A surface that mixes greasy side chains with positive charges, much of it on loops, poses a chemical problem: a binder has to cover the hydrocarbon without stranding the charged groups or the exposed backbone. The site studied here, on a Rieske domain-containing protein from Actinomycetes, was such a surface.

Target sequence: MPWIRACAGGELEEGDAVVVPSEPPVALFHSDGEYHATADTCTHGQFSLADGFVEEAVVECALHSAKFCLRTGKALTLPATEPLRTFPVRVEDGEVYVEIDDAMIKEPVS

Starting nanobody (VHH): EVQLVESGGGLVQAGGSLRLSCVASGITISDDTLAWYRQPPGNERDWVATIHEDLTFYADSVKGRFTVSRDNAKNTLYLQMNSLEPEDTATYYCWDADNQIWGQGTLVTVSS

Residues are numbered sequentially along each chain, without an antibody numbering scheme. Every structure, and every gain, loss or tie in binding, was an estimate from computation rather than a measurement.

At the start, the binder's framework residues Y37 and W102 and its CDR3 residue W95 gathered around target L78, with Y37 also hydrogen-bonding to that residue's backbone. Framework W47 lay against target K67 and T77, and framework K63 paired with target E56. The three CDRs made the remaining contacts. Each design was built on the best one so far, the parent sequence, and replaced it only if predicted to be better.

In silico, T50M/F57Y in CDR2 made little difference to affinity, so the parent sequence stayed. T50 had touched target L76 and hydrogen-bonded to its backbone, and methionine kept only the packing. F57 had covered target V58, C69 and L76, whereas tyrosine lay against target V58 and E56 and hydrogen-bonded to the E56 backbone. The binder shifted: its H52 lost target T72, while its T33 gained a hydrogen bond to target K74 and its E53 a salt bridge to target R71. Gains and losses apparently balanced.

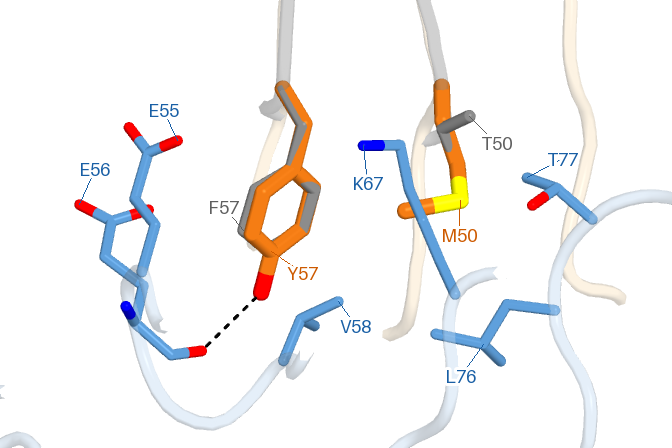
T50M/F57Y near target E56, V58 and L76, with the old binder laid onto the new pose, old side chains in gray, new ones in orange and target residues in blue. Here and below, any dashes link polar atoms that lie close in one sampled model; the discussion ignores those that don't recur across predictions.

Per the model, T33Y/H52E/W95V probably impaired recognition severely. T33 in CDR1 had rested on target K74, and W95 on target L78. H52 in CDR2 had fitted among target C69, T72, K74 and L76 and hydrogen-bonded to T72. No reliable complex emerged, so new contacts could not be read. Crowding by tyrosine, a buried charge from glutamate or a gap left by valine could each have contributed.

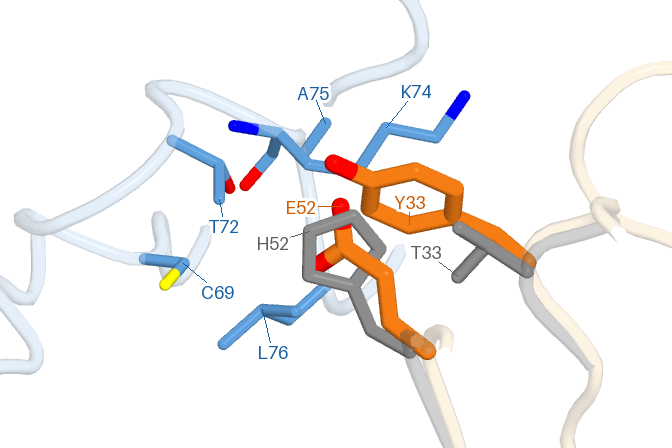
T33Y and H52E laid onto the earlier pose, near target C69, T72, K74 and L76.

With H52F in place, predicted binding was far weaker than for the parent sequence, and the binder's position became uncertain. Phenylalanine kept a flat ring but was somewhat larger and lacked the nitrogens with which histidine could hydrogen-bond to target T72. This suggested that the spot needed a compact ring with a polar edge.

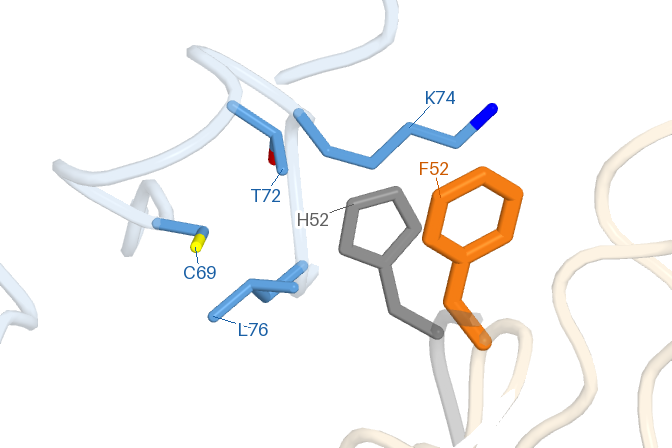
H52F beside target C69, T72, K74 and L76.

When D98L was made in CDR3, the parent sequence remained by far the better predicted binder. D98 had formed a salt bridge with target K74, and the leucine design had no dependable binding mode. Leucine has a similar branched outline but no charge, so it probably left the lysine's ammonium group without a partner.

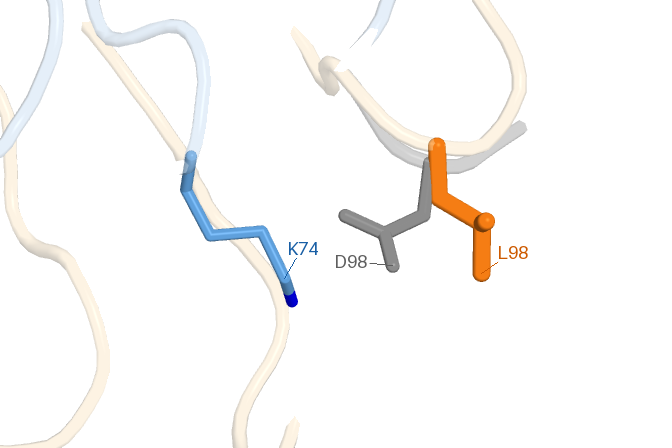
D98L beside target K74.

Against the parent sequence, T50F/L55E/Q100F likely lost heavily on binding, and the model could not place it reliably. Phenylalanine at 50 removed the hydroxyl that had bonded to the target L76 backbone and added considerable bulk. L55 in CDR2 had only grazed target C69 and R71, and Q100 in CDR3 had leaned on target T81. The three effects could not be separated.

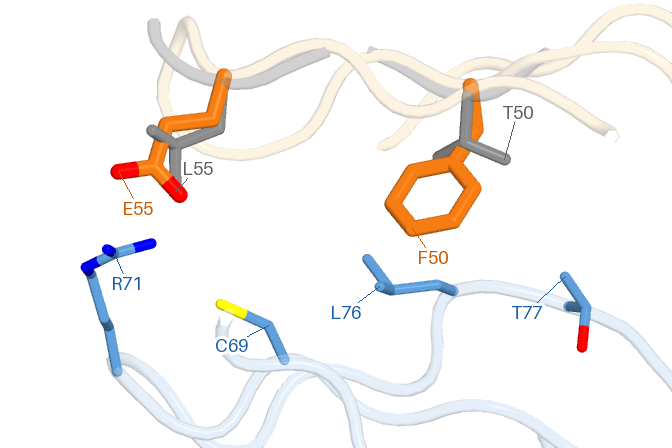
T50F and L55E laid onto the earlier pose, near target C69, R71, L76 and T77.

In silico, F57W lowered affinity sharply and left no convincing complex. Phenylalanine had covered target V58, C69 and L76, and tyrosine had been accommodated alongside T50M. Tryptophan's fused rings were plausibly too wide for this space, even though its chemistry suited a nonpolar patch.

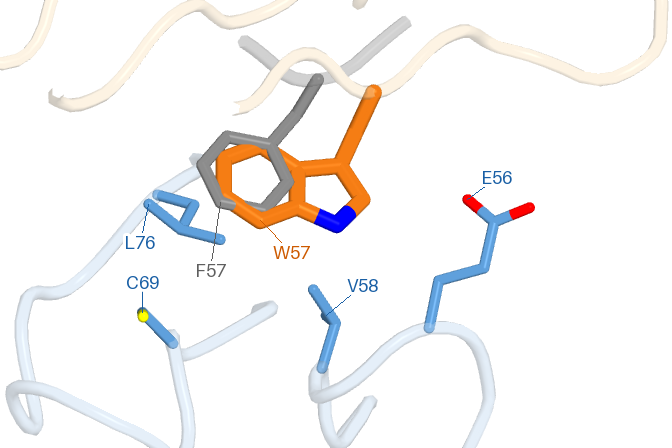
F57W near target E56, V58, C69 and L76.

Per the model, T33D/H52E probably did great harm to recognition, and the docking was unresolved. Two acids near target K74 might seem attractive, but binder D98 already paired with that lysine. They replaced a threonine that packed against it and a histidine that reached target T72, so the likely costs were lost fit and clustered negative charge.

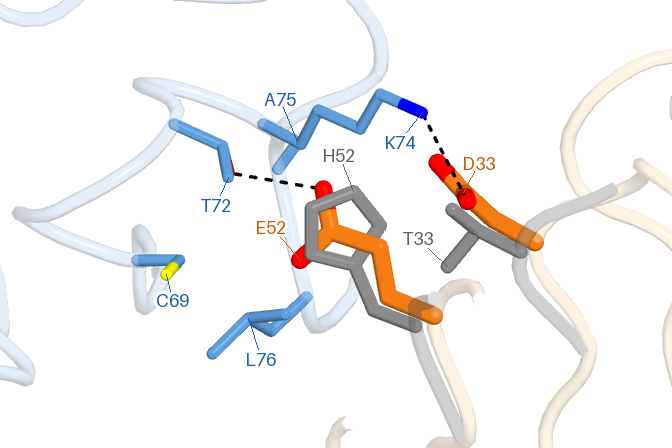
T33D/H52E near target C69, T72, K74 and L76.

With A97M/Q100L in place in CDR3, predicted binding was stronger, and this design became the parent sequence. A97 had made no lasting contact, whereas methionine reached target T77 and T81. Leucine at 100 kept the contact that glutamine had made with target T81. Threonines offer methyl groups as well as hydroxyls, so the extra hydrocarbon probably packed well there, although neither replacement was tested alone.

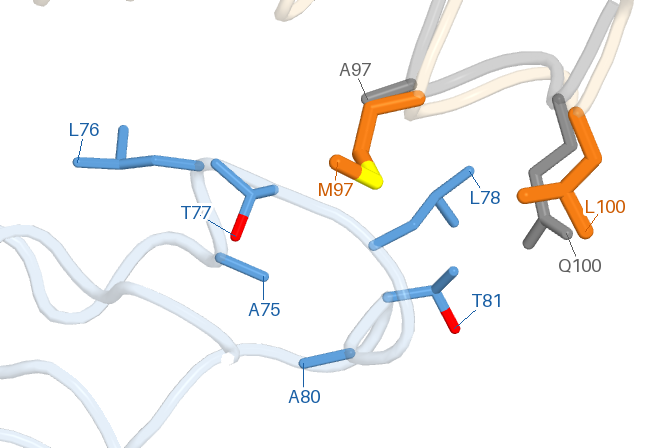
A97M/Q100L near target T77, L78, A80 and T81.

When T33E/T50I was introduced, the parent sequence was expected to remain much the better binder. No trustworthy pose was found. Glutamate put a longer, charged side chain where threonine had rested on target K74. Isoleucine kept threonine's branching at 50 but added bulk and could not make its hydrogen bond to the target L76 backbone. Either replacement might have been responsible.

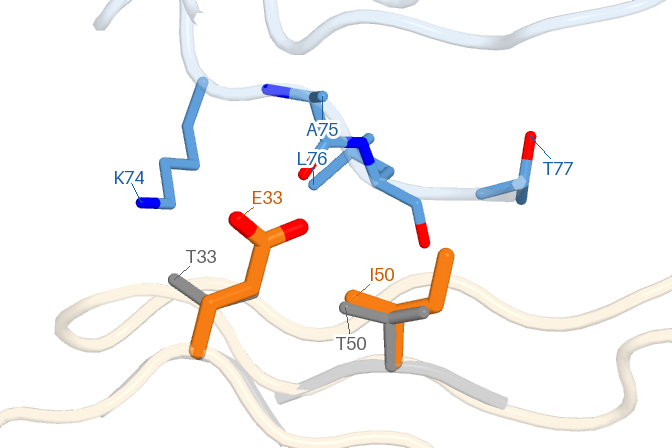
T33E/T50I laid onto the earlier pose, near target K74, A75, L76 and T77.

Against the parent sequence, H52R likely lost on binding by a wide margin and had no well-defined pose. Histidine had been nestled against target C69, T72 and K74. Arginine can also donate hydrogen bonds, but it is much longer and would bring a positive charge close to target K74. As with phenylalanine, sharing one property of histidine did not seem to be enough.

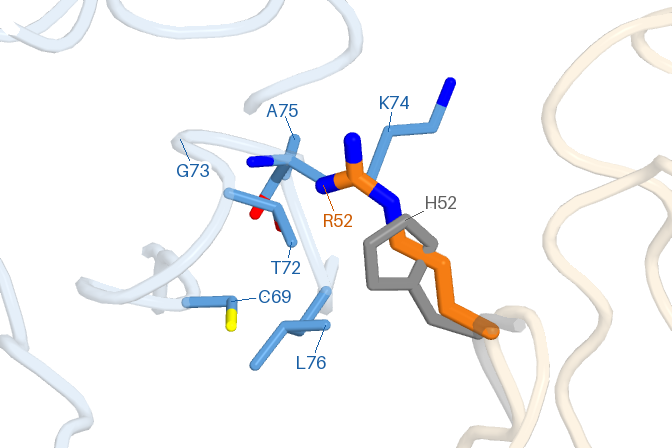
H52R laid onto the earlier pose, near target C69, T72, K74 and L76.

In silico, T33R/D98G/L100E caused a large drop in affinity, with no credible docking. Glycine removed the salt bridge to target K74, while arginine put a like charge where T33 had touched that lysine. Glutamate also replaced the leucine on target T81. An unfavorable charge balance around the lysine was a reasonable, though unisolated, explanation.

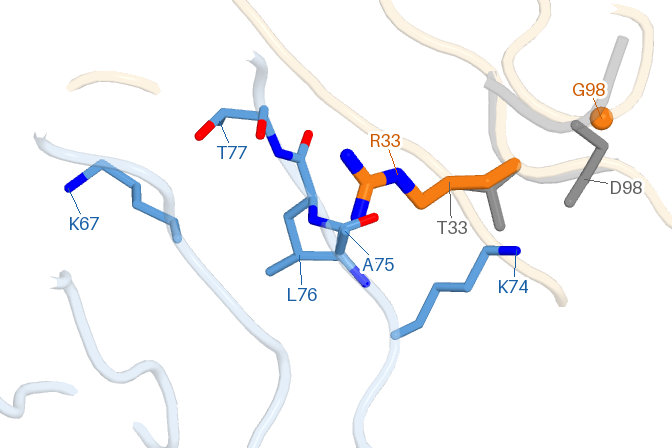
T33R and D98G laid onto the earlier pose, near target K67, K74 and L76.

Per the model, M97Y/L100E probably weakened recognition greatly. Methionine had touched target T77 and T81, whereas tyrosine packed against target L76, T77 and L78 and hydrogen-bonded to their backbone. Glutamate at 100 made no persistent contact, so neither position now covered target T81. That loss may have mattered, but the new contacts looked favorable and did not explain so large a decline.

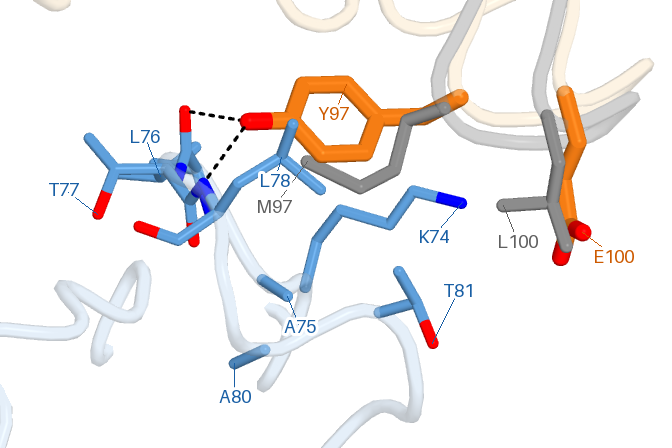
M97Y/L100E near target L76, T77, L78 and T81.

With T50R/E53K in place, predicted binding was much weaker and the complex was poorly defined. Arginine replaced the small threonine against target L76, and lysine reversed the charge of a CDR2 residue that had just brushed target T72. Both added positive charge facing a site that already carried target K67, R71 and K74, so repulsion was plausible, as was crowding.

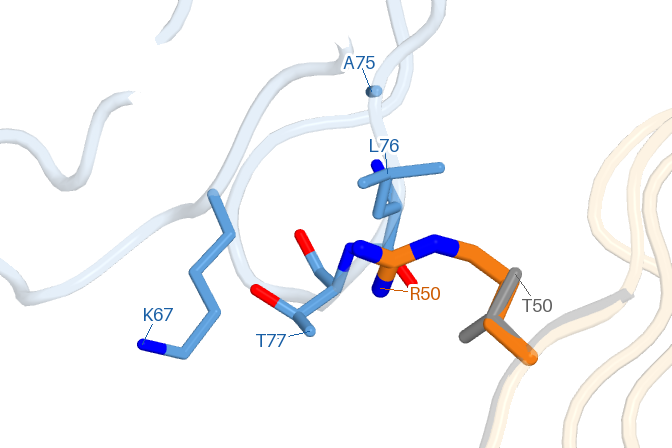
T50R laid onto the earlier pose, near target K67, L76 and T77.

When T50N was made alone, the parent sequence stayed far ahead in predicted binding, and the new design could not be docked with confidence. Asparagine can hydrogen-bond, but its amide probably matched neither threonine's geometry toward the target L76 backbone nor its packing on that leucine. Methionine had been tolerated without the bond, alongside F57Y and in a shifted pose, so loss of the bond was unlikely to be the whole explanation.

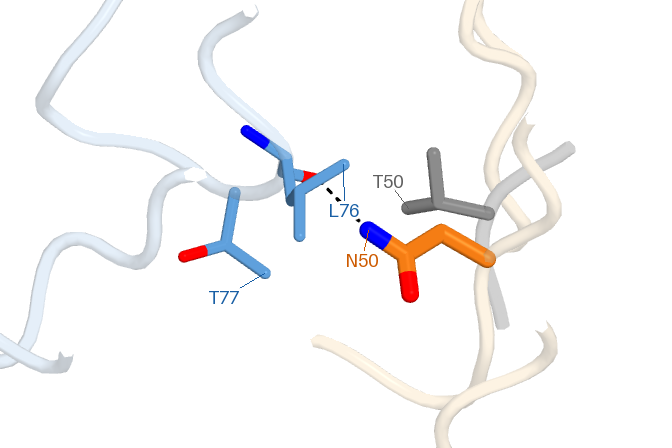
T50N beside target L76 and T77.

Against the parent sequence, F57D likely won on binding, and it was carried forward. The ring's contacts with target V58, C69 and L76 gave way to a salt bridge with target K67. Binder L55 now packed against target V58, and binder M97 gained target A75. The ring was therefore dispensable in the model, probably because aspartate satisfied a nearby charge while a neighbor covered part of the vacated patch.

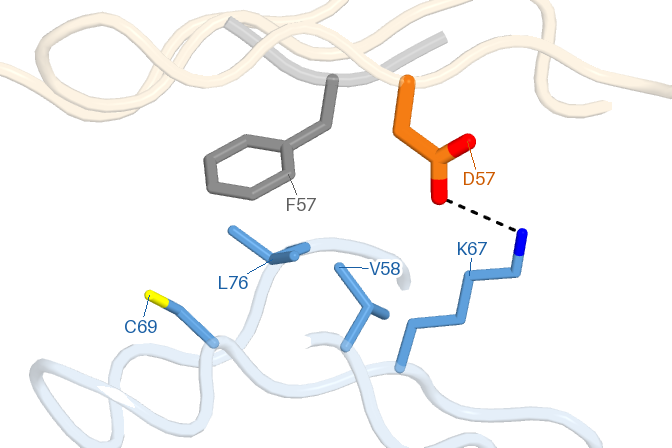
F57D near target V58, K67, C69 and L76.

In silico, E53Q/D98N reduced affinity steeply and yielded no reliable pose. Both replacements turned an acid into an amide of nearly the same shape. E53 had only skimmed target T72, whereas D98 had formed the salt bridge with target K74. Together with D98L, this pointed to the charge at 98, although a contribution from E53Q could not be excluded.

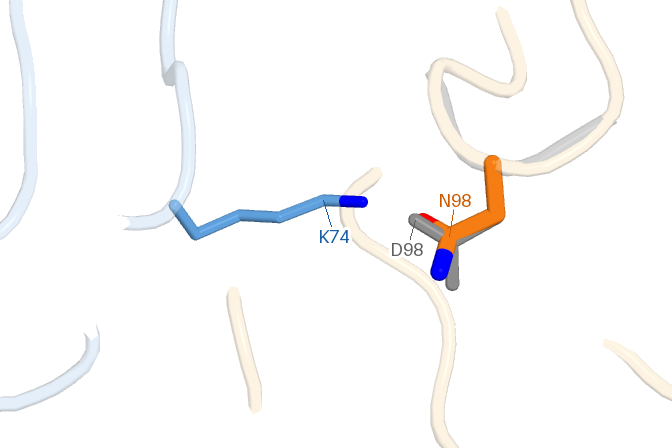
D98N laid onto the earlier pose, beside target K74.

Per the model, D32H/T56P/D57Y probably enhanced recognition, and it became the parent sequence. Tyrosine gave up the salt bridge to target K67 and packed against target V58 and L76, while binder L55 lost its contact with target V58. Positions 32 in CDR1 and 56 in CDR2 had no stable target contact before or after. Proline may have stiffened the loop that presents the tyrosine, but the gain could be assigned only to the three together.

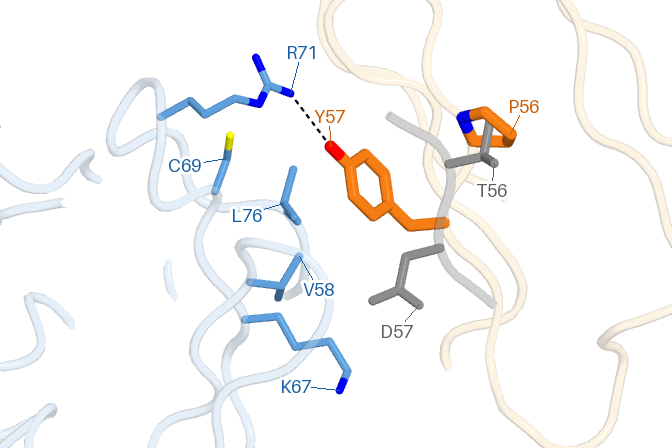
T56P and D57Y near target V58, K67, C69 and L76.

With T33S/Y57V in place, predicted binding was far weaker than for the parent sequence. Serine still touched target K74, but valine reached only target V58 and left target L76. The salt bridge that binder E53 made with target R71 in the parent sequence also disappeared, as did the contact of binder M97 with target T81. Trimming two side chains seemed to loosen the interface well beyond their own positions.

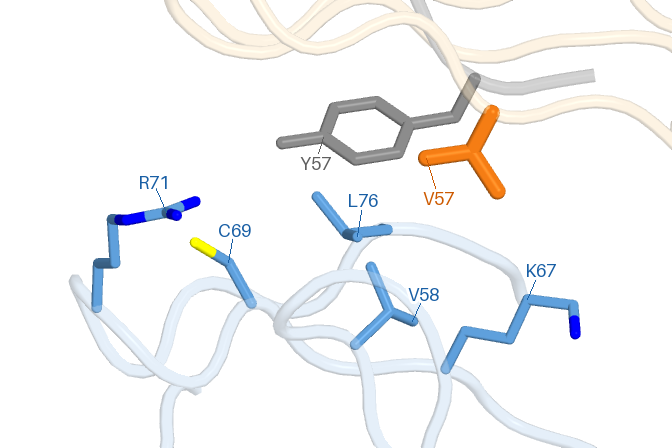
Y57V near target V58, K67, C69 and L76.

The best design overall carried D32H/T56P/F57Y/A97M/Q100L, with position 57 having passed through aspartate. It was predicted to bind far better than the starting nanobody, with a confidently modelled interface.

Final sequence: EVQLVESGGGLVQAGGSLRLSCVASGITISDHTLAWYRQPPGNERDWVATIHEDLPYYADSVKGRFTVSRDNAKNTLYLQMNSLEPEDTATYYCWDMDNLIWGQGTLVTVSS

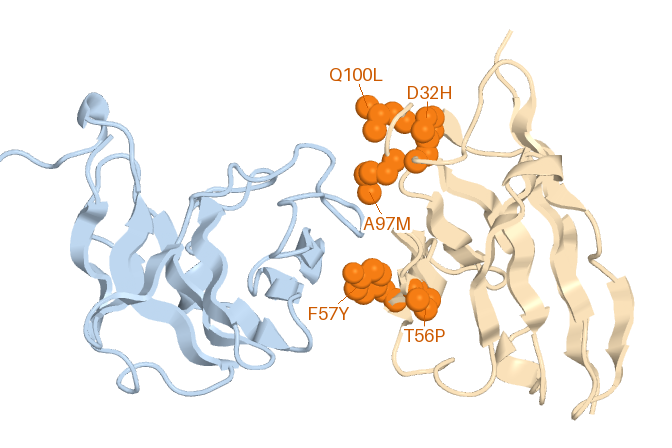
The whole final complex, with the target in pale blue, the binder in pale orange and side chains that differ from the start as orange spheres.

The predictions favored a binder that gripped the target loop from K74 to L78 with closely fitted side chains. Binder H52 and T50 supplied compact polar contacts to target T72 and the L76 backbone, and every lone replacement of either was strongly disfavored. Binder D98 supplied an acid for target K74, with T33 packed alongside, although T33 was never changed alone. Binder Y37, W95 and W102 kept an aromatic enclosure around target L78, and W47 covered target K67 and T77, but none was tested individually.

Around that core, the predictions favored nonpolar side chains such as M97 and L100 over target T77 and T81, and an acid at binder 53 facing target R71. Position 57 allowed two solutions: aspartate paired with target K67 or, in the best design, tyrosine lying on target V58 and L76. The changes to avoid were tryptophan at 57, loss of the negative charge at 98 and, on the evidence of combined replacements, glutamate at 100 or trimming 33 and 57 together. Added positive charge facing this lysine- and arginine-bearing site was also disfavored wherever it was tried.